# Side-chain swaps in a minibinder against the molybdopterin synthase catalytic subunit

The target is the molybdopterin synthase catalytic subunit from Bacteroidota.

Target sequence: MIHIDLTDQPIDVAAALRTVEDDGAGAINTFIGAVRNKSTGRPVVRLEYEAYDSMALHQLRKVAEQAVEQWPMLKKVTVIHRKGTLYIGDVAVVVAVSTPHRAESFAACQYIIDTLKQVVTIWKKEFYEDGDVWVAAHP

Starting binder sequence: QKYDLDVEIKEEFIDDDGEFFIWARVEAVDKKTGREYEVNLIFVFKPGSTDVEVLAFSAGKSLTRTFPAESFSEEHIDELVDLLAQ

A model of the two together, with the target as the first chain:
Amino acid sequence: MIHIDLTDQPIDVAAALRTVEDDGAGAINTFIGAVRNKSTGRPVVRLEYEAYDSMALHQLRKVAEQAVEQWPMLKKVTVIHRKGTLYIGDVAVVVAVSTPHRAESFAACQYIIDTLKQVVTIWKKEFYEDGDVWVAAHP
Amino acid sequence: QKYDLDVEIKEEFIDDDGEFFIWARVEAVDKKTGREYEVNLIFVFKPGSTDVEVLAFSAGKSLTRTFPAESFSEEHIDELVDLLAQ
């Protein structure tokens, strides 16, 4: 099962991990991306993530489906990305996967996060302490 | 045109409301300076509209513009790249 969400609400990480629980899964792996107080060496005050919802959801699902094709033993996959305004420490993205055994959980989890950063049209605006703004053309 | 443009369509899809989306990546080279830019364009065509909404974003800047769909051309892409490069 694949669960995809693009939300303007805080991500409940514990709930996200529960969505990939499966009786046949002996391993769960996750990536949690949080807003740091620095990017490219500059202090960041906040981020804003933007996307066209339909496009981003389509692309996120496609990445998860490609992972399932590569690792057919995947039991469940969850990808949740946050949109809108985020502050230091807020969770921007959660990837969670479950597999029978641990090795594939690491590989699939890494594949999903690395791939979505390249192919999903979610972009971010970084707001710095001096009032300057920078756009990163990827999540 | 101020730039040499290489446009690659990355993805196309139609959502449940009938809106048609195209994601294109543009590699642009300023003809005078040789500077290279990577620009992403998302085109949105809404049912019943003769316009296309274009969301342009790159490292450093993003913007949105609307054009008549039938007249959209590489010259408009050149202009969007130039706006992002400023």

All structures and binding outcomes described here are computed predictions; none comes from an experiment.

## The binder's first strand and positions across the sheet

Trial 1. With the binder swap S58→R, the predicted interaction is essentially undisturbed. Serine and arginine on the fourth strand both only graze target V135 and A137, so the added charge seems to find no partner. The starting binder remains the best design so far, and swaps are carried forward only when they improve on it.

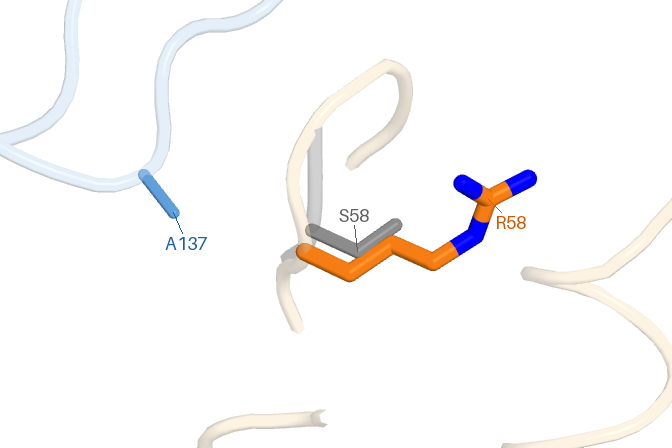
S58→R beside target A137, with the old side chain in gray, the new one in orange and the target in blue. Dashes in these pictures mark polar contacts in a single prediction; the description keeps to bonds found in a majority of the models.

Trial 2. As for E11→D, predicted binding is about the same. On the first strand, E11 hydrogen-bonds to target H58 and Q59 and forms a salt bridge with K62 on the same helix. The shorter aspartate loses Q59 but keeps H58 and the charge pair, which apparently suffices.

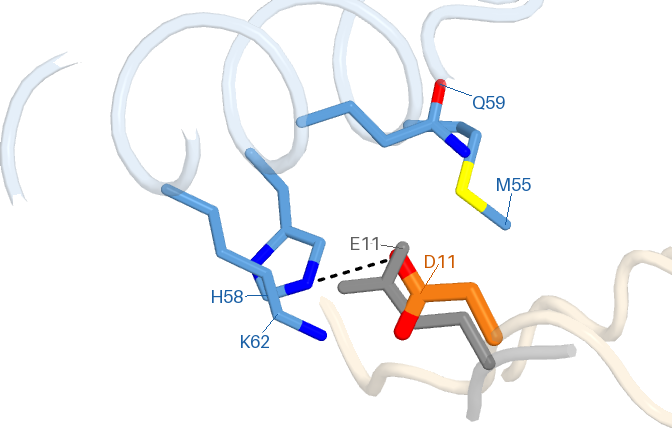
E11→D with target M55, H58, Q59 and K62.

Trial 3. W23→V/G60→M weakens predicted binding to the target. Beforehand, second-strand W23 rests against target V119 and T121, and fifth-strand G60 shares a backbone hydrogen bond with target V135. The variant cannot be placed reliably, so its contacts offer no explanation.

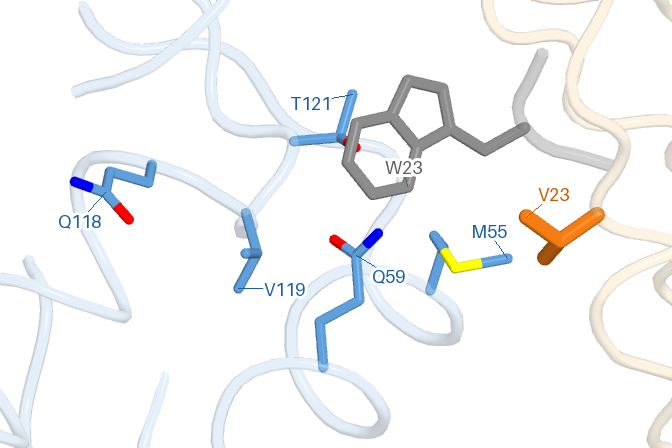
W23→V with target M55, V119 and T121.

Trial 4. Should F13→M be made, recognition of the target is expected to continue much as before. Methionine covers target S54, M55 and H58 as the first-strand phenylalanine does, suggesting that an aromatic ring is dispensable here. Binder S62 also gains contact with target V135.

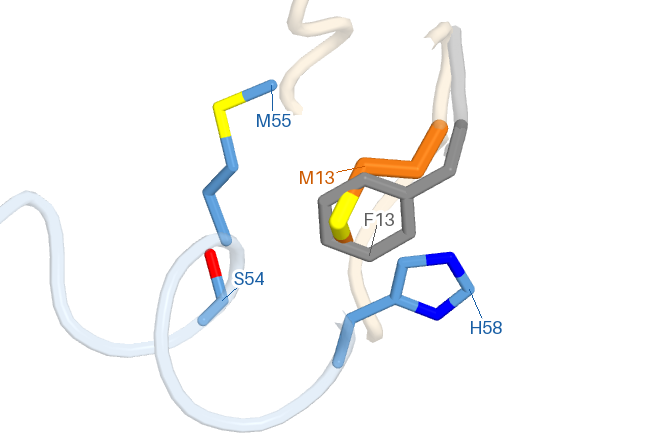
F13→M with target S54, M55 and H58.

Trial 5. In the presence of F13→V/A59→V, modelled binding appears diminished. V13 keeps target M55 and H58 but loses S54. In a binder loop, V59 presses on target W134, which alanine only brushes, and binder I42 gains target M55. The added contacts bring no net benefit, and neither swap can be blamed separately.

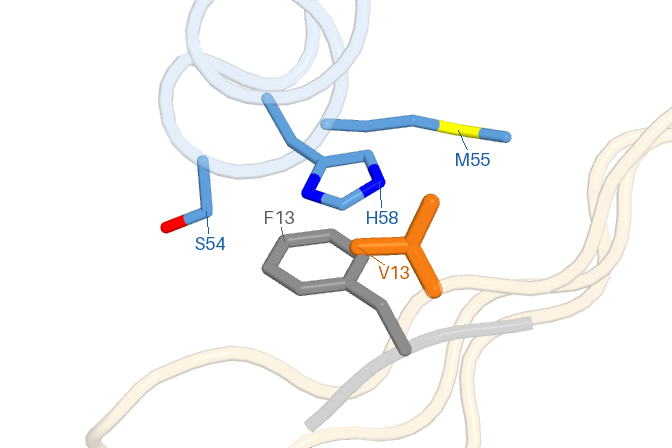
F13→V with target S54, M55 and H58.

Trial 6. Due to W23→S/F57→I/S62→W, the predicted interaction is undermined. S23 gives up target V119 and T121, while fourth-strand I57 keeps target W123 and A137 but loses T121. On the fifth strand, W62 spreads over target E50, W123, K125 and V135, where serine makes little contact. This new surface seems not to repay the loss of the rings around T121.

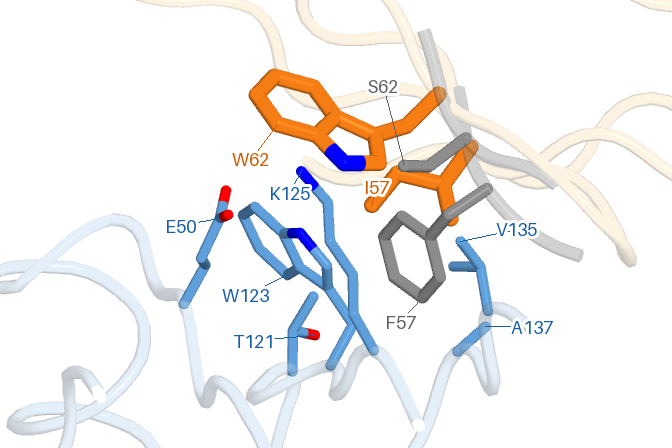
F57→I/S62→W with target E50, T121, W123, K125, V135 and A137.

Trial 7. In the case of E11→M, predicted binding suffers. Methionine lies against target H58 and Q59 but forms neither the hydrogen bonds nor the salt bridge to K62, although binder I42 gains target M55. Since aspartate is tolerated, the carboxylate probably matters more than side-chain length.

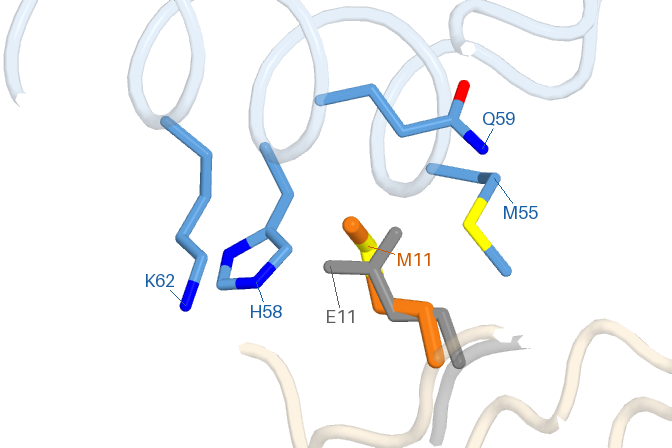
E11→M with target M55, H58, Q59 and K62.

Trial 8. E11→H/N40→V/G60→F greatly weakens predicted binding. The swaps remove the acid facing target K62, alter a third-strand residue that skims target A137, and put a ring at the backbone contact with target V135. No dependable arrangement of the complex emerges to separate their effects.

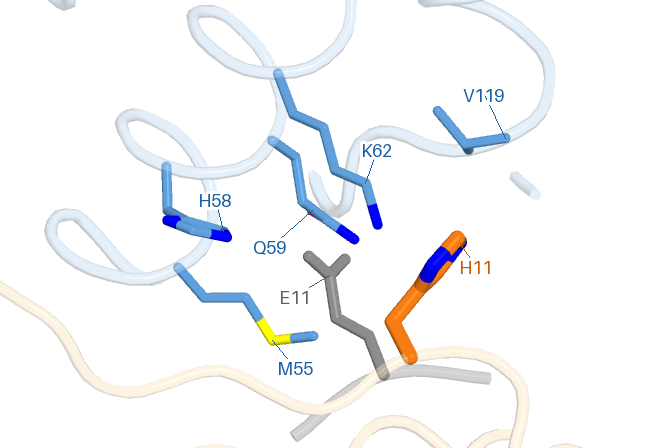
E11→H with target H58, Q59 and K62.

Trial 9. Should G60→W/K61→I be made, recognition is predicted to deteriorate sharply. Binder K61 only grazes target V135, whereas G60 bonds to its backbone. The variant's placement is uncertain, but tryptophan may obstruct a close approach that glycine permits.

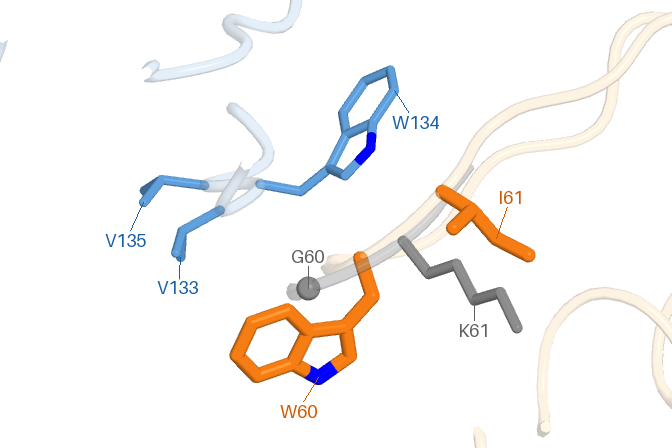
G60→W/K61→I with target V133, W134 and V135.

Trial 10. In the presence of E11→D/F13→V/S58→R, modelled binding appears enhanced, and this becomes the best design so far. D11 holds target Q59 and K62 but not H58, V13 covers target M55 and H58 but not S54, and R58 has no lasting contact. Binder I42 gains target W123, while binder F21 loses target S54. None of these swaps brings an improvement in its earlier trial, and the contacts do not explain their joint benefit.

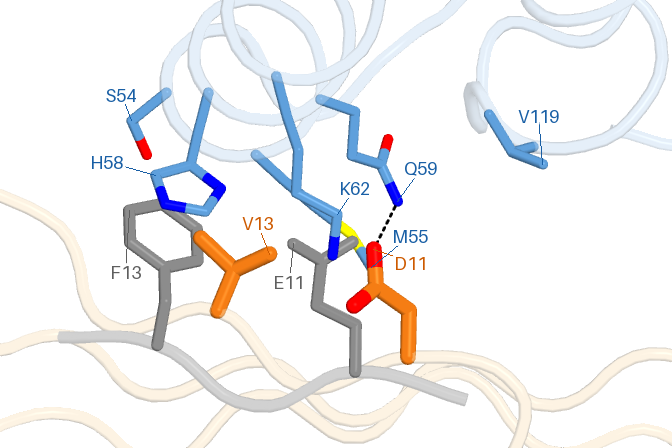
E11→D/F13→V with target S54, M55, H58, Q59 and K62.

## The middle of the sheet and the fifth strand

Trial 11. Due to W23→Y, the predicted interaction is undermined relative to the new best design so far. Tyrosine keeps target T121 and trades V119 for M55. Binder D11 shifts from target Q59 to H58, and binder I42 loses target W123. Binder F57 regains target T121 and binder G60 its backbone bond to target V135, so the contacts give no clear reason for the decline.

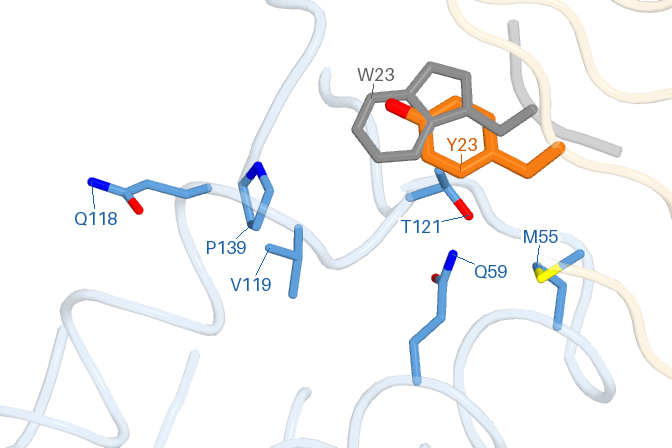
W23→Y with target M55, Q59, V119 and T121.

Trial 12. As for E53→K/R58→N/G60→D, predicted binding suffers severely. Before the swaps, fourth-strand E53 hydrogen-bonds to target Y52, R58 has no steady partner, and G60 sits lightly against target W134 and V135. The variant's model is too uncertain to show new contacts.

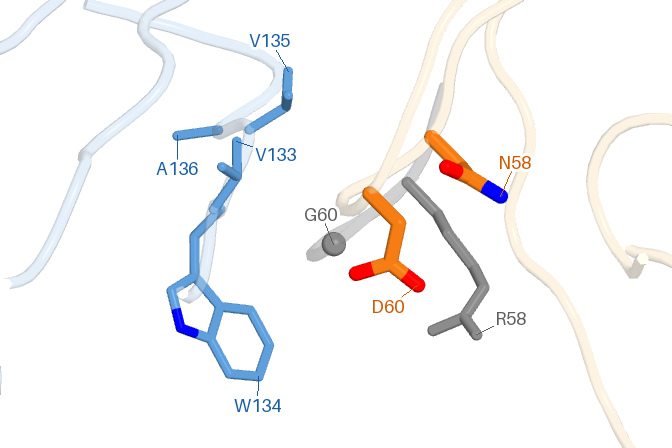
R58→N/G60→D with target V133, W134, V135 and A136.

Trial 13. G60→D alone greatly weakens predicted binding, and so could account for the preceding result. Aspartate merely brushes target V133 and V135, binder A59 takes up a backbone bond to V135, and binder I42 loses target T121. A side chain at position 60 plausibly disturbs the fit against this target strand.

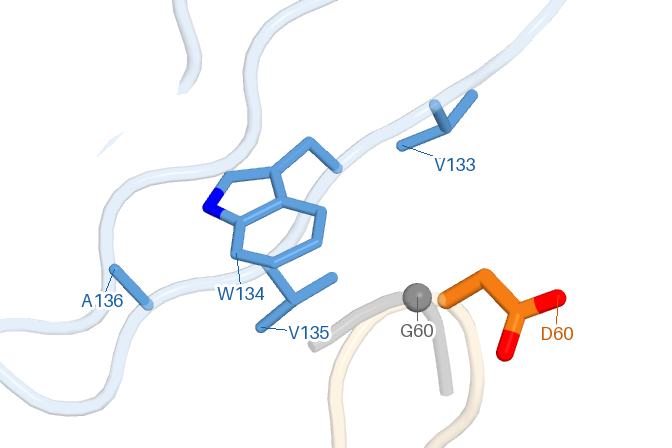
G60→D with target V133, W134, V135 and A136.

Trial 14. Should F21→I/E38→Y/I42→Y be made, recognition is expected to deteriorate markedly. Second-strand F21 normally meets target Y52 and M55. On the third strand, E38 has no stable contact, while I42 nestles among target Y52, M55, T121 and W123. Tyrosine may overfill that space, though there is no trustworthy model of the variant to confirm it.

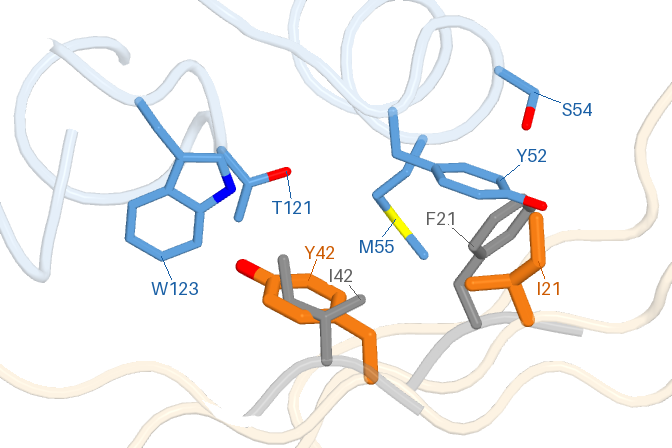
F21→I/I42→Y with target Y52, M55, T121 and W123.

Trial 15. In the presence of R25→S/E53→W/F57→M, modelled binding appears much diminished. Second-strand S25 loses a faint contact with target H138, W53 forfeits the hydrogen bond to target Y52, and M57 retains target W123 but not A137. A new bond from binder N40 to the backbone of target A137 apparently cannot offset these combined losses.

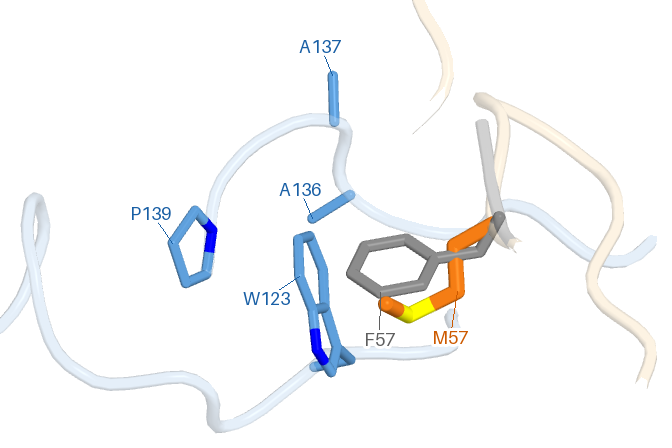
F57→M with target W123, A136, A137 and P139.

Trial 16. Due to W23→Y/I42→Y/V44→F, the predicted interaction is badly undermined. Besides altering the ring beside target V119 and T121, the swaps enlarge third-strand I42 and V44, both of which lean on target Y52. Crowding would fit this trial and trial 14, but the complex again lacks a reliable geometry.

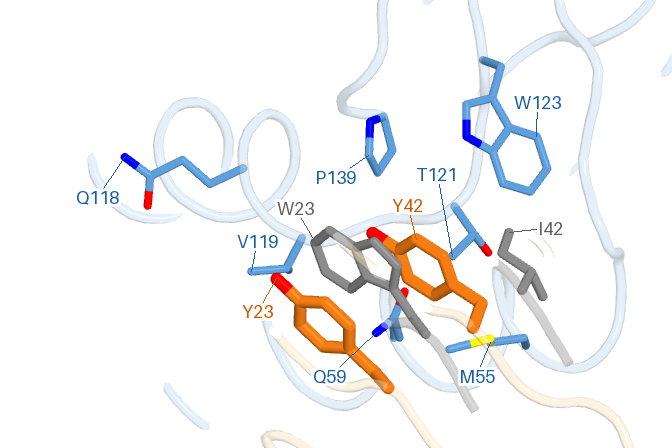
W23→Y/I42→Y with target M55, V119, T121 and W123.

## The second strand and the flanks of the interface

Trial 17. In the case of F21→A, predicted binding improves, and the swap joins the best design so far. Alanine keeps target Y52 and releases M55. Binder E19 replaces binder E53 as the hydrogen-bond partner of Y52. On the first strand, D11 regains target H58 and V13 target S54, although D15 loses its bond to S54. Binder I42 also loses target T121. Removing the ring may let the sheet settle better against the target helix.

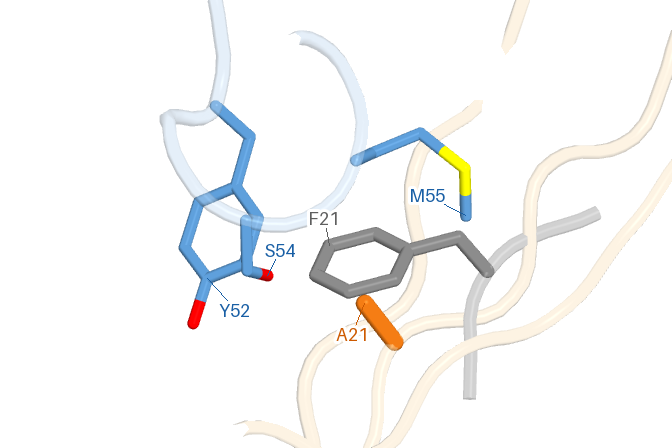
F21→A with target Y52, S54 and M55.

Trial 18. D11→R/G60→V drastically weakens predicted binding. Arginine replaces the acid that engages target H58, Q59 and K62, and valine adds bulk beside target V133, W134 and V135. Repulsion from K62 and crowding at the strand are both plausible, but the variant has no well-defined position on the target.

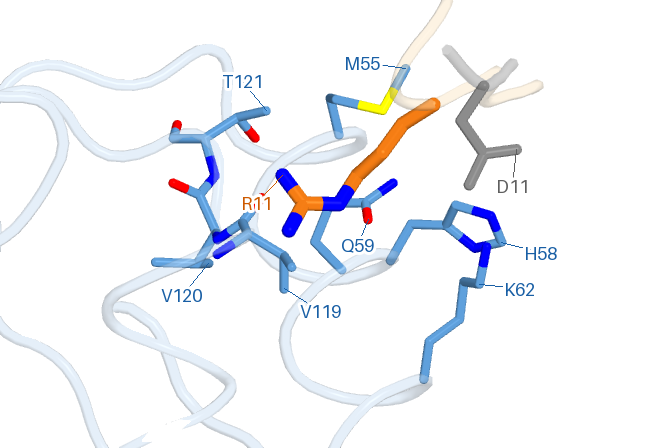
D11→R, laid onto the earlier design's pose, with target H58, Q59 and K62.

Trial 19. Should W23→Y/K61→G be made, recognition is predicted to improve, and both swaps are kept. Y23 retains target M55 and T121 but drops Q59, and G61, like the lysine, only skims target V135. On the fourth strand, L55 gains target W123, and F57 gains target T121 and A137. Binder N40 and I42 leave target W123, and binder S62 loses a hydrogen bond to target K125. Because W23→Y alone is unfavorable in trial 11, the gain may come from K61→G, from the pairing, or from the changed setting around binder A21.

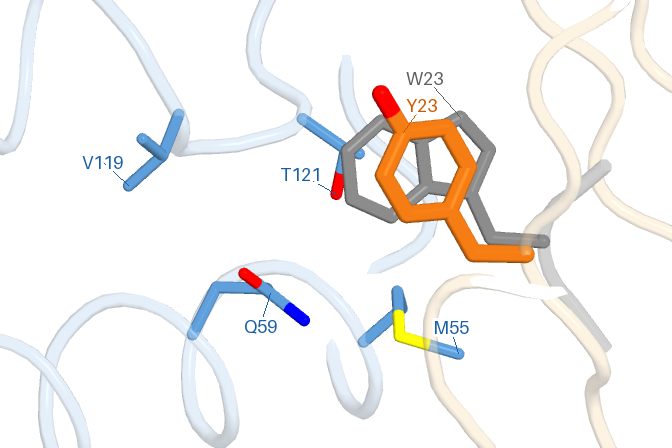
W23→Y with target M55, Q59, V119 and T121.

## The interface as a whole

The best design overall comes from trial 19. It carries E11→D/F13→V/F21→A/W23→Y/S58→R/K61→G, has a confidently modelled interface, and is predicted to bind far better than the starting binder.

Final binder sequence: QKYDLDVEIKDEVIDDDGEFAIYARVEAVDKKTGREYEVNLIFVFKPGSTDVEVLAFRAGGSLTRTFPAESFSEEHIDELVDLLAQ

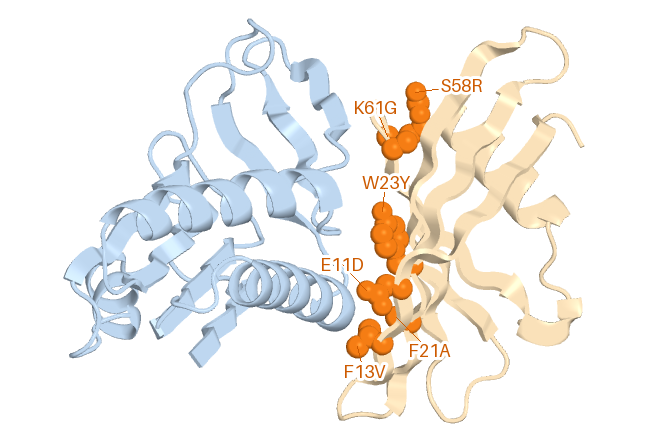
The whole final complex, with the target in pale blue, the binder in pale orange and side chains that differ from the start as orange spheres.

Along the target helix, the predictions favor an acid at binder position 11, facing target H58, Q59 and K62, and a nonpolar residue at position 13 against target S54, M55 and H58. Around target Y52 they favor compact binder side chains (A21, I42 and V44), with a hydrogen bond from binder E19. An aromatic residue at binder position 23 covers target M55 and T121, with the choice of tryptophan or tyrosine depending on context. Binder L55 and F57 provide hydrophobic cover for target W123, and F57 also reaches target T121 and A137.

The predictions especially favor glycine at binder position 60, whose backbone pairs with target V135 while binder S62 rests alongside; every variant that replaces this glycine fares worse. They also disfavor removing the acid at position 11. On the evidence of combined swaps only, they discourage large rings at binder positions 42 and 44 and the loss of the rings at 23 and 57.